Target, the sulfurtransferase complex subunit TusC from Colwelliaceae: MSASGTTDLLAVINTQAPFATSHGKDALDLALIFGSYEQPVSLFFIGDGVFQLINHCDGARLSIKDYCKTFPALSFYDIENLYICEDSAKARGLQPDNFIDDAQLVSNAVFKAQLSKHKFVLTF

Starting design, a 68-residue minibinder: SPEQRELDAAGEFAREFARRRGDKEIIRRIIDYLSGKIRKYSGDPGLANEVRMFETLVSTFRRWLREN

Modelled complex:
Amino acid sequence: MSASGTTDLLAVINTQAPFATSHGKDALDLALIFGSYEQPVSLFFIGDGVFQLINHCDGARLSIKDYCKTFPALSFYDIENLYICEDSAKARGLQPDNFIDDAQLVSNAVFKAQLSKHKFVLTF
Amino acid sequence: SPEQRELDAAGEFAREFARRRGDKEIIRRIIDYLSGKIRKYSGDPGLANEVRMFETLVSTFRRWLREN
């Protein structure tokens, strides 16, 4: 029996910037809860959600923005894949080196292909 | 509707997660956490969709606890 890449369970899509709402923190909290019980979880960032993965996420004014600092450590929770929609980044004037090294900028086709590997999708 | 389909997907995910884990203590802790979020966000129209998703997860987990 093989539970290879076809057993990915949950994709969490982040659509909101970290500065205006708590949606990104809530998405991360759910991913950590479910990922800590060895369920495959991947994070997808599109639209304004791409701002959550910028290298210098400025959390100095609001404590909820400090959650952005945990993304590089997510591999400890079996959350290995952080996908950034390349088109969303380009639309916002962001270059690949503006993002943390742990994130993968992917084309629209790759974004959709990776997303389709997951049985369930929750959007924040 | 797209909203109802997303809530249905959340319910199906919760059922599958509980099936794979089967640990009542873990499920109770998740319910407690999500219930706290529901209370915190209640009455905020900007978070209504998120509250509905959390309510769907909680109700599905509670049903699983009753049945298992």

The site on TusC combined a helical surface, running from acidic D26 and D29 through L30, I33 and F34 to Y37, with the hydrophobic strand residues L10, F120, L122 and F124. The binder met it with three helices. Below, residues belong to the binder unless marked as the target's, and each variant was made from, and compared with, the best design at that point, called the reference. All structures and outcomes were computed, so each verdict reflects a prediction and not a laboratory measurement.

The first swap, I30M, replaced an isoleucine on helix 2 that lay against target I33 and F34. Following I30M, the complex showed impaired predicted binding, and the starting design remained the reference. The variant could not be placed on the target with confidence. A compact, branched side chain may fit this helical surface better than a long, flexible methionine.

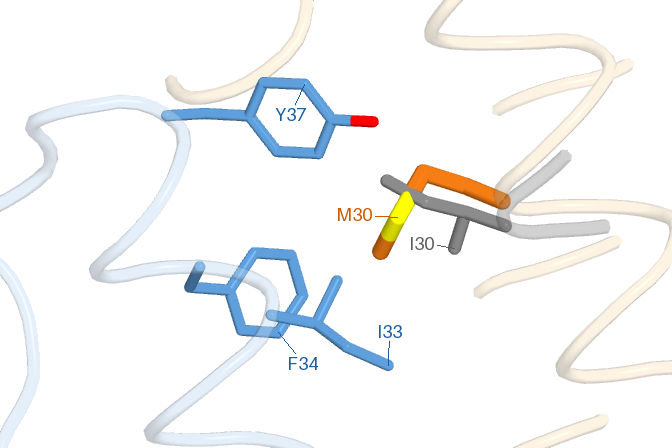
I30M is shown with the old side chain in gray, the new one in orange, and target I33, F34 and Y37 in blue. These views use one predicted model apiece and draw its polar contacts as dashes; the text goes by what most predictions agree on, which may be fewer bonds.

On helix 1, F13I exchanged a ring that sat among target L9, L10, F34 and F120 for a branched aliphatic group. The modelled interaction lost strength against the reference. No reliable binding geometry emerged, but isoleucine probably filled less of the space between the target's helix and strands.

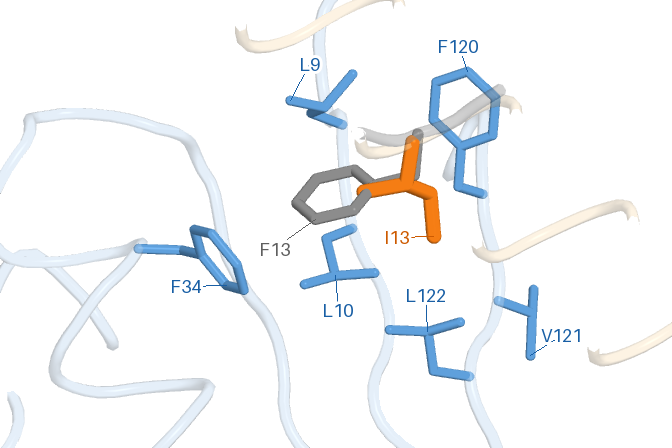
The F13I variant is laid onto the reference pose, near target L9, L10, F34 and F120.

Y41E, on helix 2, replaced a tyrosine that hydrogen-bonded to target S22 and D26 and rested against that aspartate. Taken on its own, Y41E appeared to favor predicted binding strongly, and the variant became the reference. The tyrosine's hydrogen bonds were gone and E41 sat near the like charge of target D26, so the local contacts did not explain the gain. Elsewhere, R21 formed a salt bridge with target E38, K37 settled against target D26 and F13 reached target Q39, while I30 left target I33. Removing the bulky ring may have let the binder seat itself better.

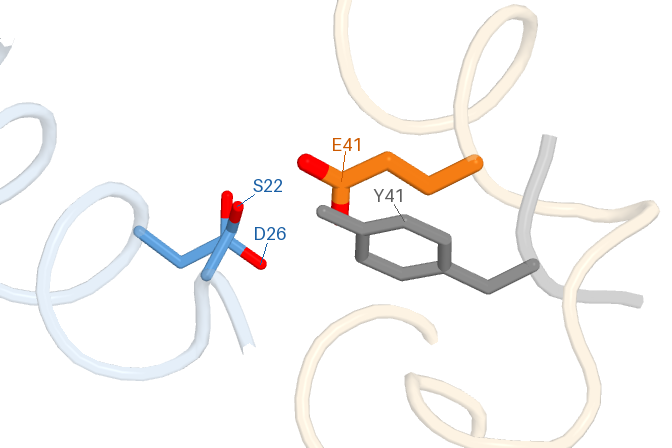
Y41E is shown beside target S22 and D26.

L57V shortened a helix 3 leucine that only grazed target L30. After this swap, the complex showed essentially unchanged binding in the prediction, and L57 was retained. V57 brushed target F34 instead, while I30 gained contact with target I33 and F54 with target L30. Neither side chain at position 57 engaged the target much, which probably accounted for the tolerance.

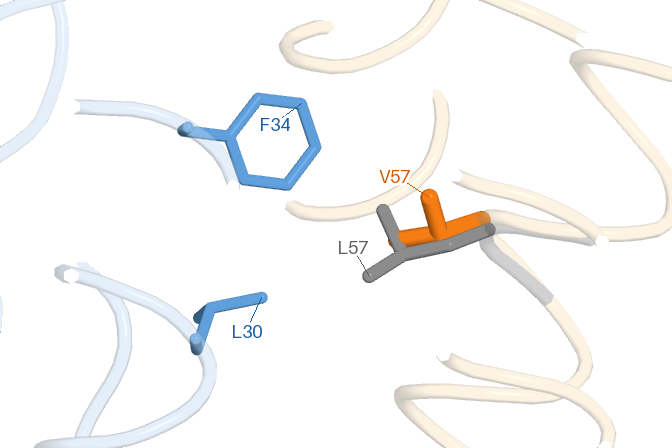
L57V is shown with target L30 and F34.

E16S put a small, neutral residue on helix 1 where glutamate had leaned on target L9 and F120. The computed interaction gained strength over the reference, and Y41E/E16S took over that role. S16 still touched target F120, and new hydrogen bonds joined R20 to target Q39 and Y33 to target D29. A carboxylate is costly to shield from water, so serine may have sat more easily beside these hydrophobic residues and left room for nearby polar groups to pair up.

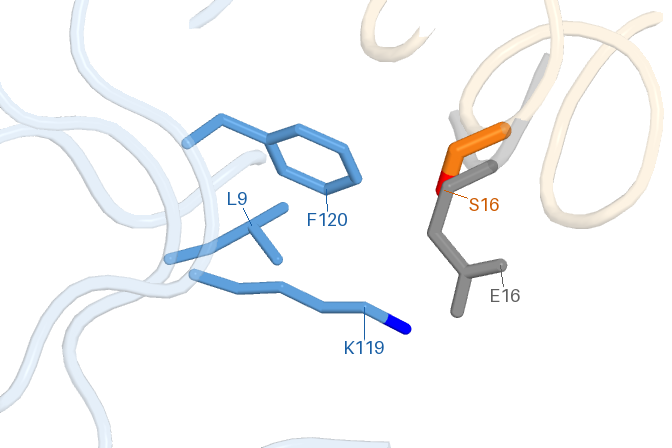
E16S is shown next to target L9, K119 and F120.

At the neighboring position, F17V removed a ring that contacted target F34, Y37 and Q39. By itself, the swap appeared to disfavor predicted binding heavily, and it was dropped. The prediction gave no dependable placement for the binder. Valine was probably too short to reach the target's aromatic side chains, and its branching near the backbone also suits a helix less well.

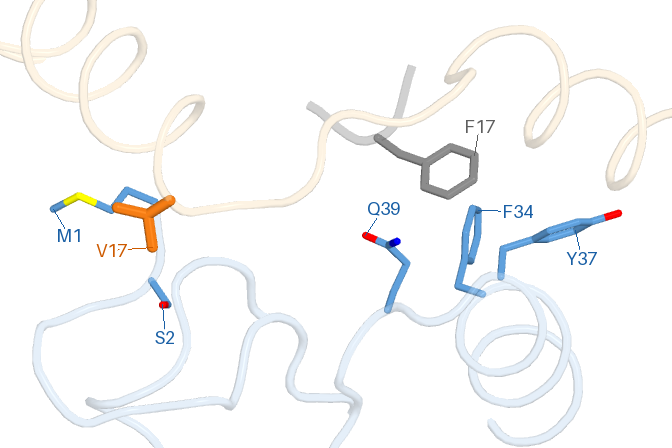
The F17V variant is overlaid on the reference pose, with target F34, Y37 and Q39.

F13Y added a hydroxyl to the ring that, in this reference, nestled against target L10, F34 and F120. Following F13Y, the modelled complex showed severely impaired binding. Its arrangement was too uncertain for new contacts to be read. A hydroxyl in such nonpolar surroundings would likely give up water without finding a hydrogen-bond partner, and there may have been no room for it.

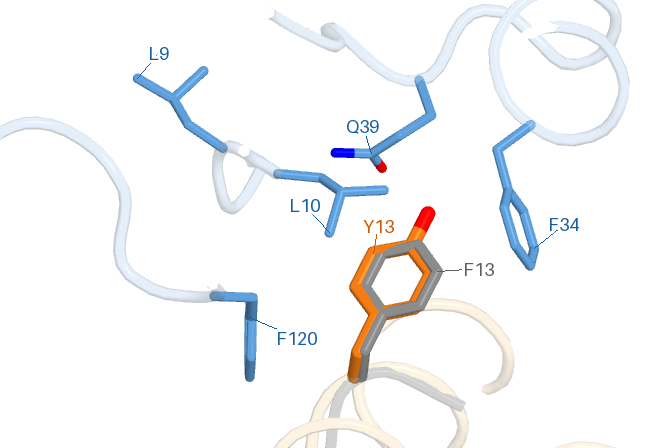
F13Y is shown among target L9, L10, F34, Q39 and F120.

F13V placed a much smaller hydrophobic residue where the same ring had met target L10, F34 and F120. The predicted interaction lost a great deal of strength against the reference. V13 still touched target F34 and F120 but no longer reached target L10, and both I30 and F61 came away from target F34. Underfilling this spot seemed to loosen the packing of the other helices too.

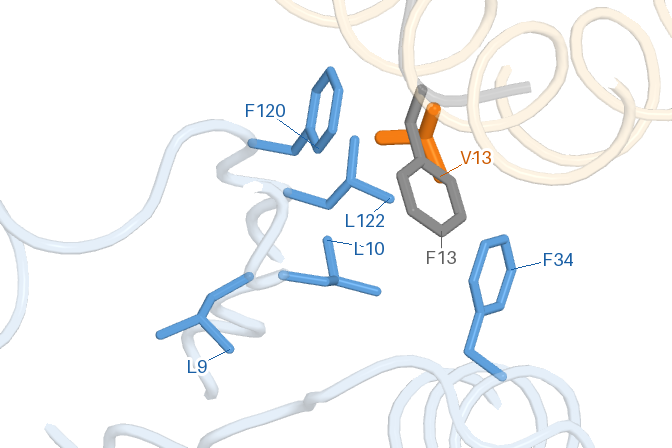
F13V is shown with target L10, F34, F120 and L122.

R20P introduced proline into helix 1 in place of the arginine that hydrogen-bonded to target Q39. Considered alone, it appeared highly unfavorable for computed binding. No trustworthy pose was obtained. Proline cannot supply that hydrogen bond, and because it lacks a backbone amide hydrogen, it may also have distorted the helix carrying F17 and R21.

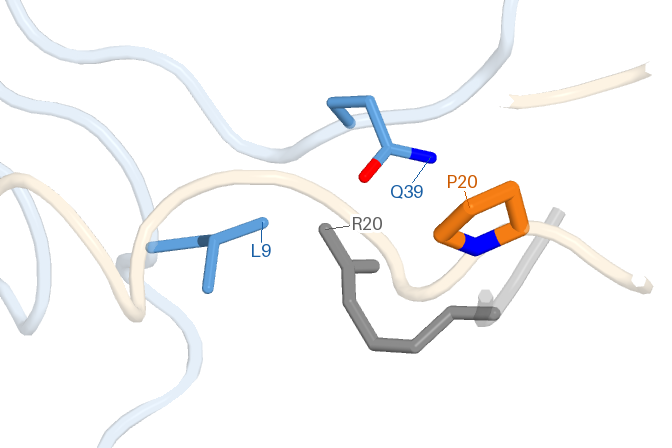
The R20P variant is laid onto the reference pose, beside target L9 and Q39.

F13W enlarged the aromatic side chain lodged against target L10, F34 and F120. With this swap, the complex showed much poorer predicted binding. The binder adopted a different pose, in which W13 lay on target D29, L30 and I33. The indole was presumably too large for the space that phenylalanine occupied, so aromatic character alone was not enough.

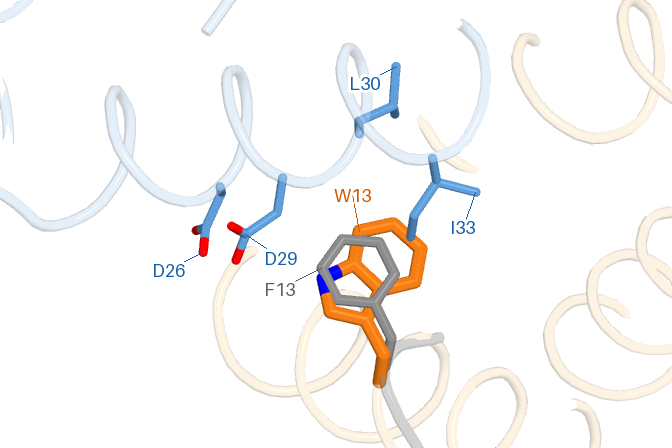
F13W is shown with the reference binder laid onto the variant's pose, near target D26, D29, L30 and I33.

R20E reversed the charge of the residue that hydrogen-bonded to target Q39. The interaction made by this variant was predicted to lose strength against the reference. E20 made only glancing contact with target Q39, and the hydrogen bond disappeared. That loss could explain why both swaps at position 20 fared poorly, with glutamate costing less than proline because it is compatible with a helix.

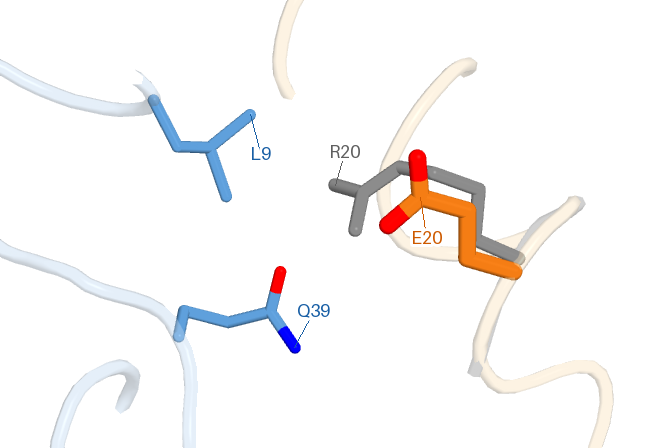
R20E is shown alongside target L9 and Q39.

E12R reversed a charge earlier in helix 1, at a glutamate that just skimmed target F120. Taken on its own, E12R appeared to disfavor modelled binding sharply. The binder's position became uncertain, and the slight contact made by E12 did not account for so large an effect.

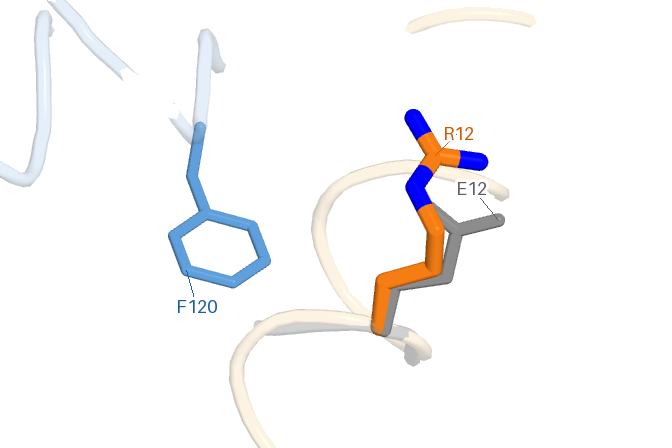
The E12R variant is superimposed on the reference pose, next to target F120.

G46T gave a side chain to a glycine in the loop between helices 2 and 3, which had minimal contact with target H23. Following G46T, the complex showed about the same predicted binding, and the swap was not carried forward. T46 was just as marginally in touch with target H23. The loop apparently had room for threonine but offered it no useful partner.

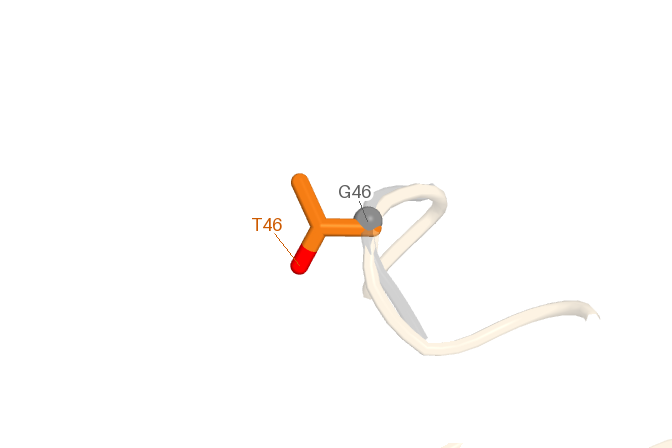
G46T is shown with no target residue close enough to be drawn.

R21V replaced a helix 1 arginine that hydrogen-bonded to the backbone of target Y37 and formed a salt bridge with target E38. The computed interaction was far weaker than that of the reference. The variant had no well-defined place on the target. Valine has neither the reach nor the charged, hydrogen-donating tip of arginine, so the swap probably removed a polar anchor at the end of the target's helix.

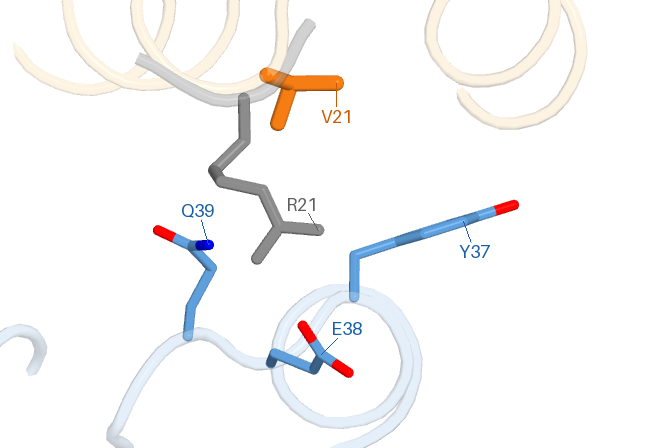
The R21V variant is laid onto the reference pose, with target Y37, E38 and Q39.

E41F put an aromatic ring back on helix 2, replacing the glutamate that lay close to the negative charge of target D26. In isolation, the swap appeared to disfavor predicted binding strongly. F41 rested on target D26, while F54 lost its contact with that residue and E6 lost a hydrogen bond to the backbone of target T123. Since tyrosine and phenylalanine both fared far worse than glutamate, a ring here may have interfered with the seating of the rest of the binder. Whether the negative charge itself helped remained unresolved.

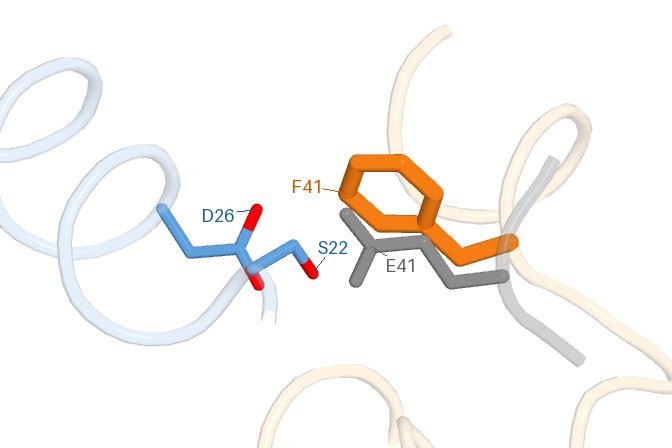
E41F is shown beside target S22 and D26.

E12W set a large aromatic group where glutamate had only brushed target F120. After E12W, the modelled complex showed greatly impaired binding. No convincing pose was found, and as with E12R, the contacts gave no explanation. Both replacements were larger than glutamate and removed its negative charge, so either crowding or a role for that charge within the binder was possible.

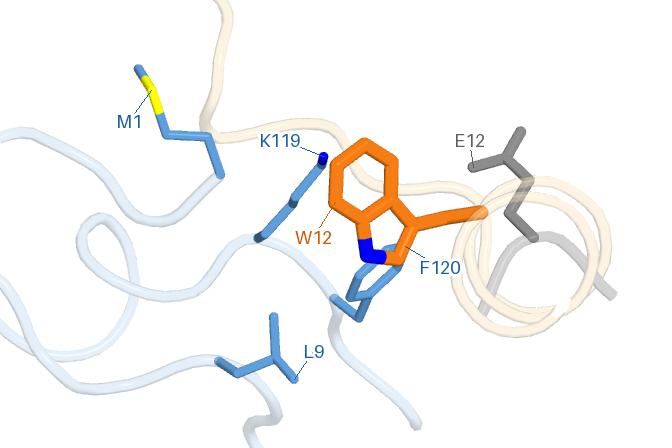
The E12W variant is overlaid on the reference pose, near target L9, K119 and F120.

F17I substituted isoleucine for the ring lying against target F34, Y37 and Q39. The interaction made by the F17I variant lost much of its predicted strength against the reference. The binder again could not be positioned reliably. Together with F17V, this suggested that hydrophobicity was not sufficient at position 17, and that the reach and flat face of phenylalanine mattered beside the target's aromatic residues.

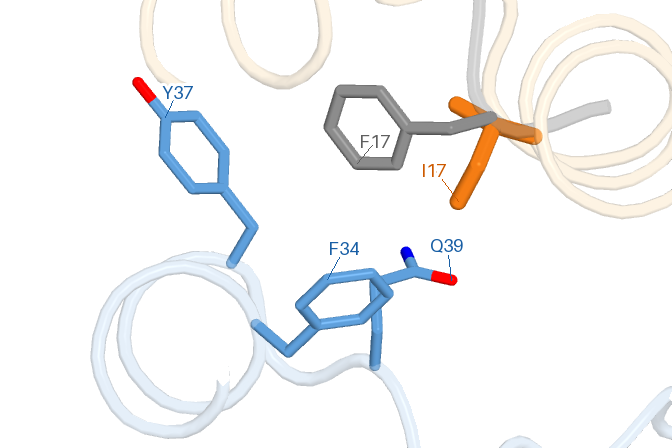
F17I is shown with target F34, Y37 and Q39.

F13I was then made on the Y41E/E16S background, where the phenylalanine contacted target L10, F34 and F120. Taken on its own, the swap appeared to disfavor computed binding, as it had in the starting design. I13 kept those partners and added target L122, and F54 gained target L30, but I30 separated from target F34. Isoleucine cost less than valine, tyrosine or tryptophan, perhaps because it best approximated the nonpolar bulk of phenylalanine without exceeding it, though it lacked the ring's shape.

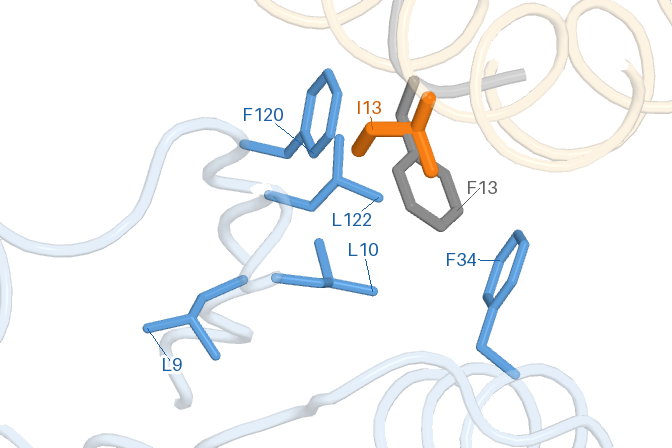
F13I is shown among target L9, L10, F34, F120 and L122.

The best design overall was Y41E/E16S, which ranked far above the start and had a confidently predicted interface. Its sequence: SPEQRELDAAGEFARSFARRRGDKEIIRRIIDYLSGKIRKESGDPGLANEVRMFETLVSTFRRWLREN

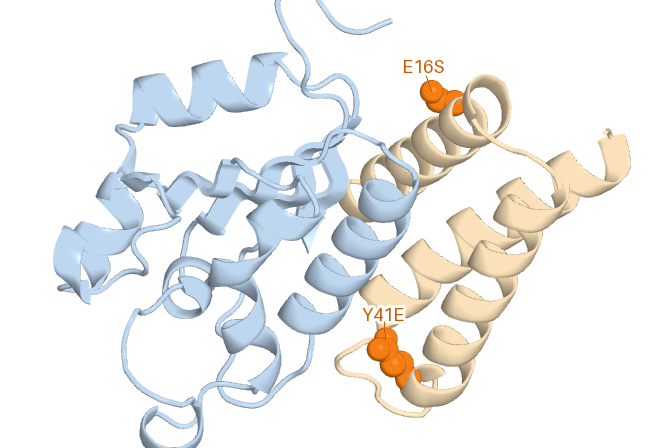
The whole final complex is shown with the target in pale blue, the binder in pale orange, and the side chains changed by Y41E/E16S as orange spheres.

Against TusC, the predictions favored a closely fitted hydrophobic center around target F34. Phenylalanine was preferred at position 13, against target L10, F34 and F120, and at position 17, against target F34, Y37 and Q39. Isoleucine did better than methionine at position 30. I26, M53 and F61 extended this packing across target Y37, L122, F124 and F34, although they were never varied.

Around that center, the predictions favored arginine at positions 20 and 21, long enough to bond with target Q39, E38 and the backbone of target Y37. They also preferred serine to glutamate at position 16, glutamate to an aromatic ring at position 41 and, for unclear reasons, glutamate at position 12. Y33 and K37 faced the acidic patch of target D26 and D29, and E50 hydrogen-bonded to target H23, but no swap tested their importance. Positions 46 and 57 tolerated the swaps tried without benefiting.

The changes to avoid, by these predictions, were smaller, larger or more polar side chains at position 13, branched aliphatic ones at 17, loss of either arginine at 20 or 21, proline at 20 in particular, and bulky replacements at 12 or 41.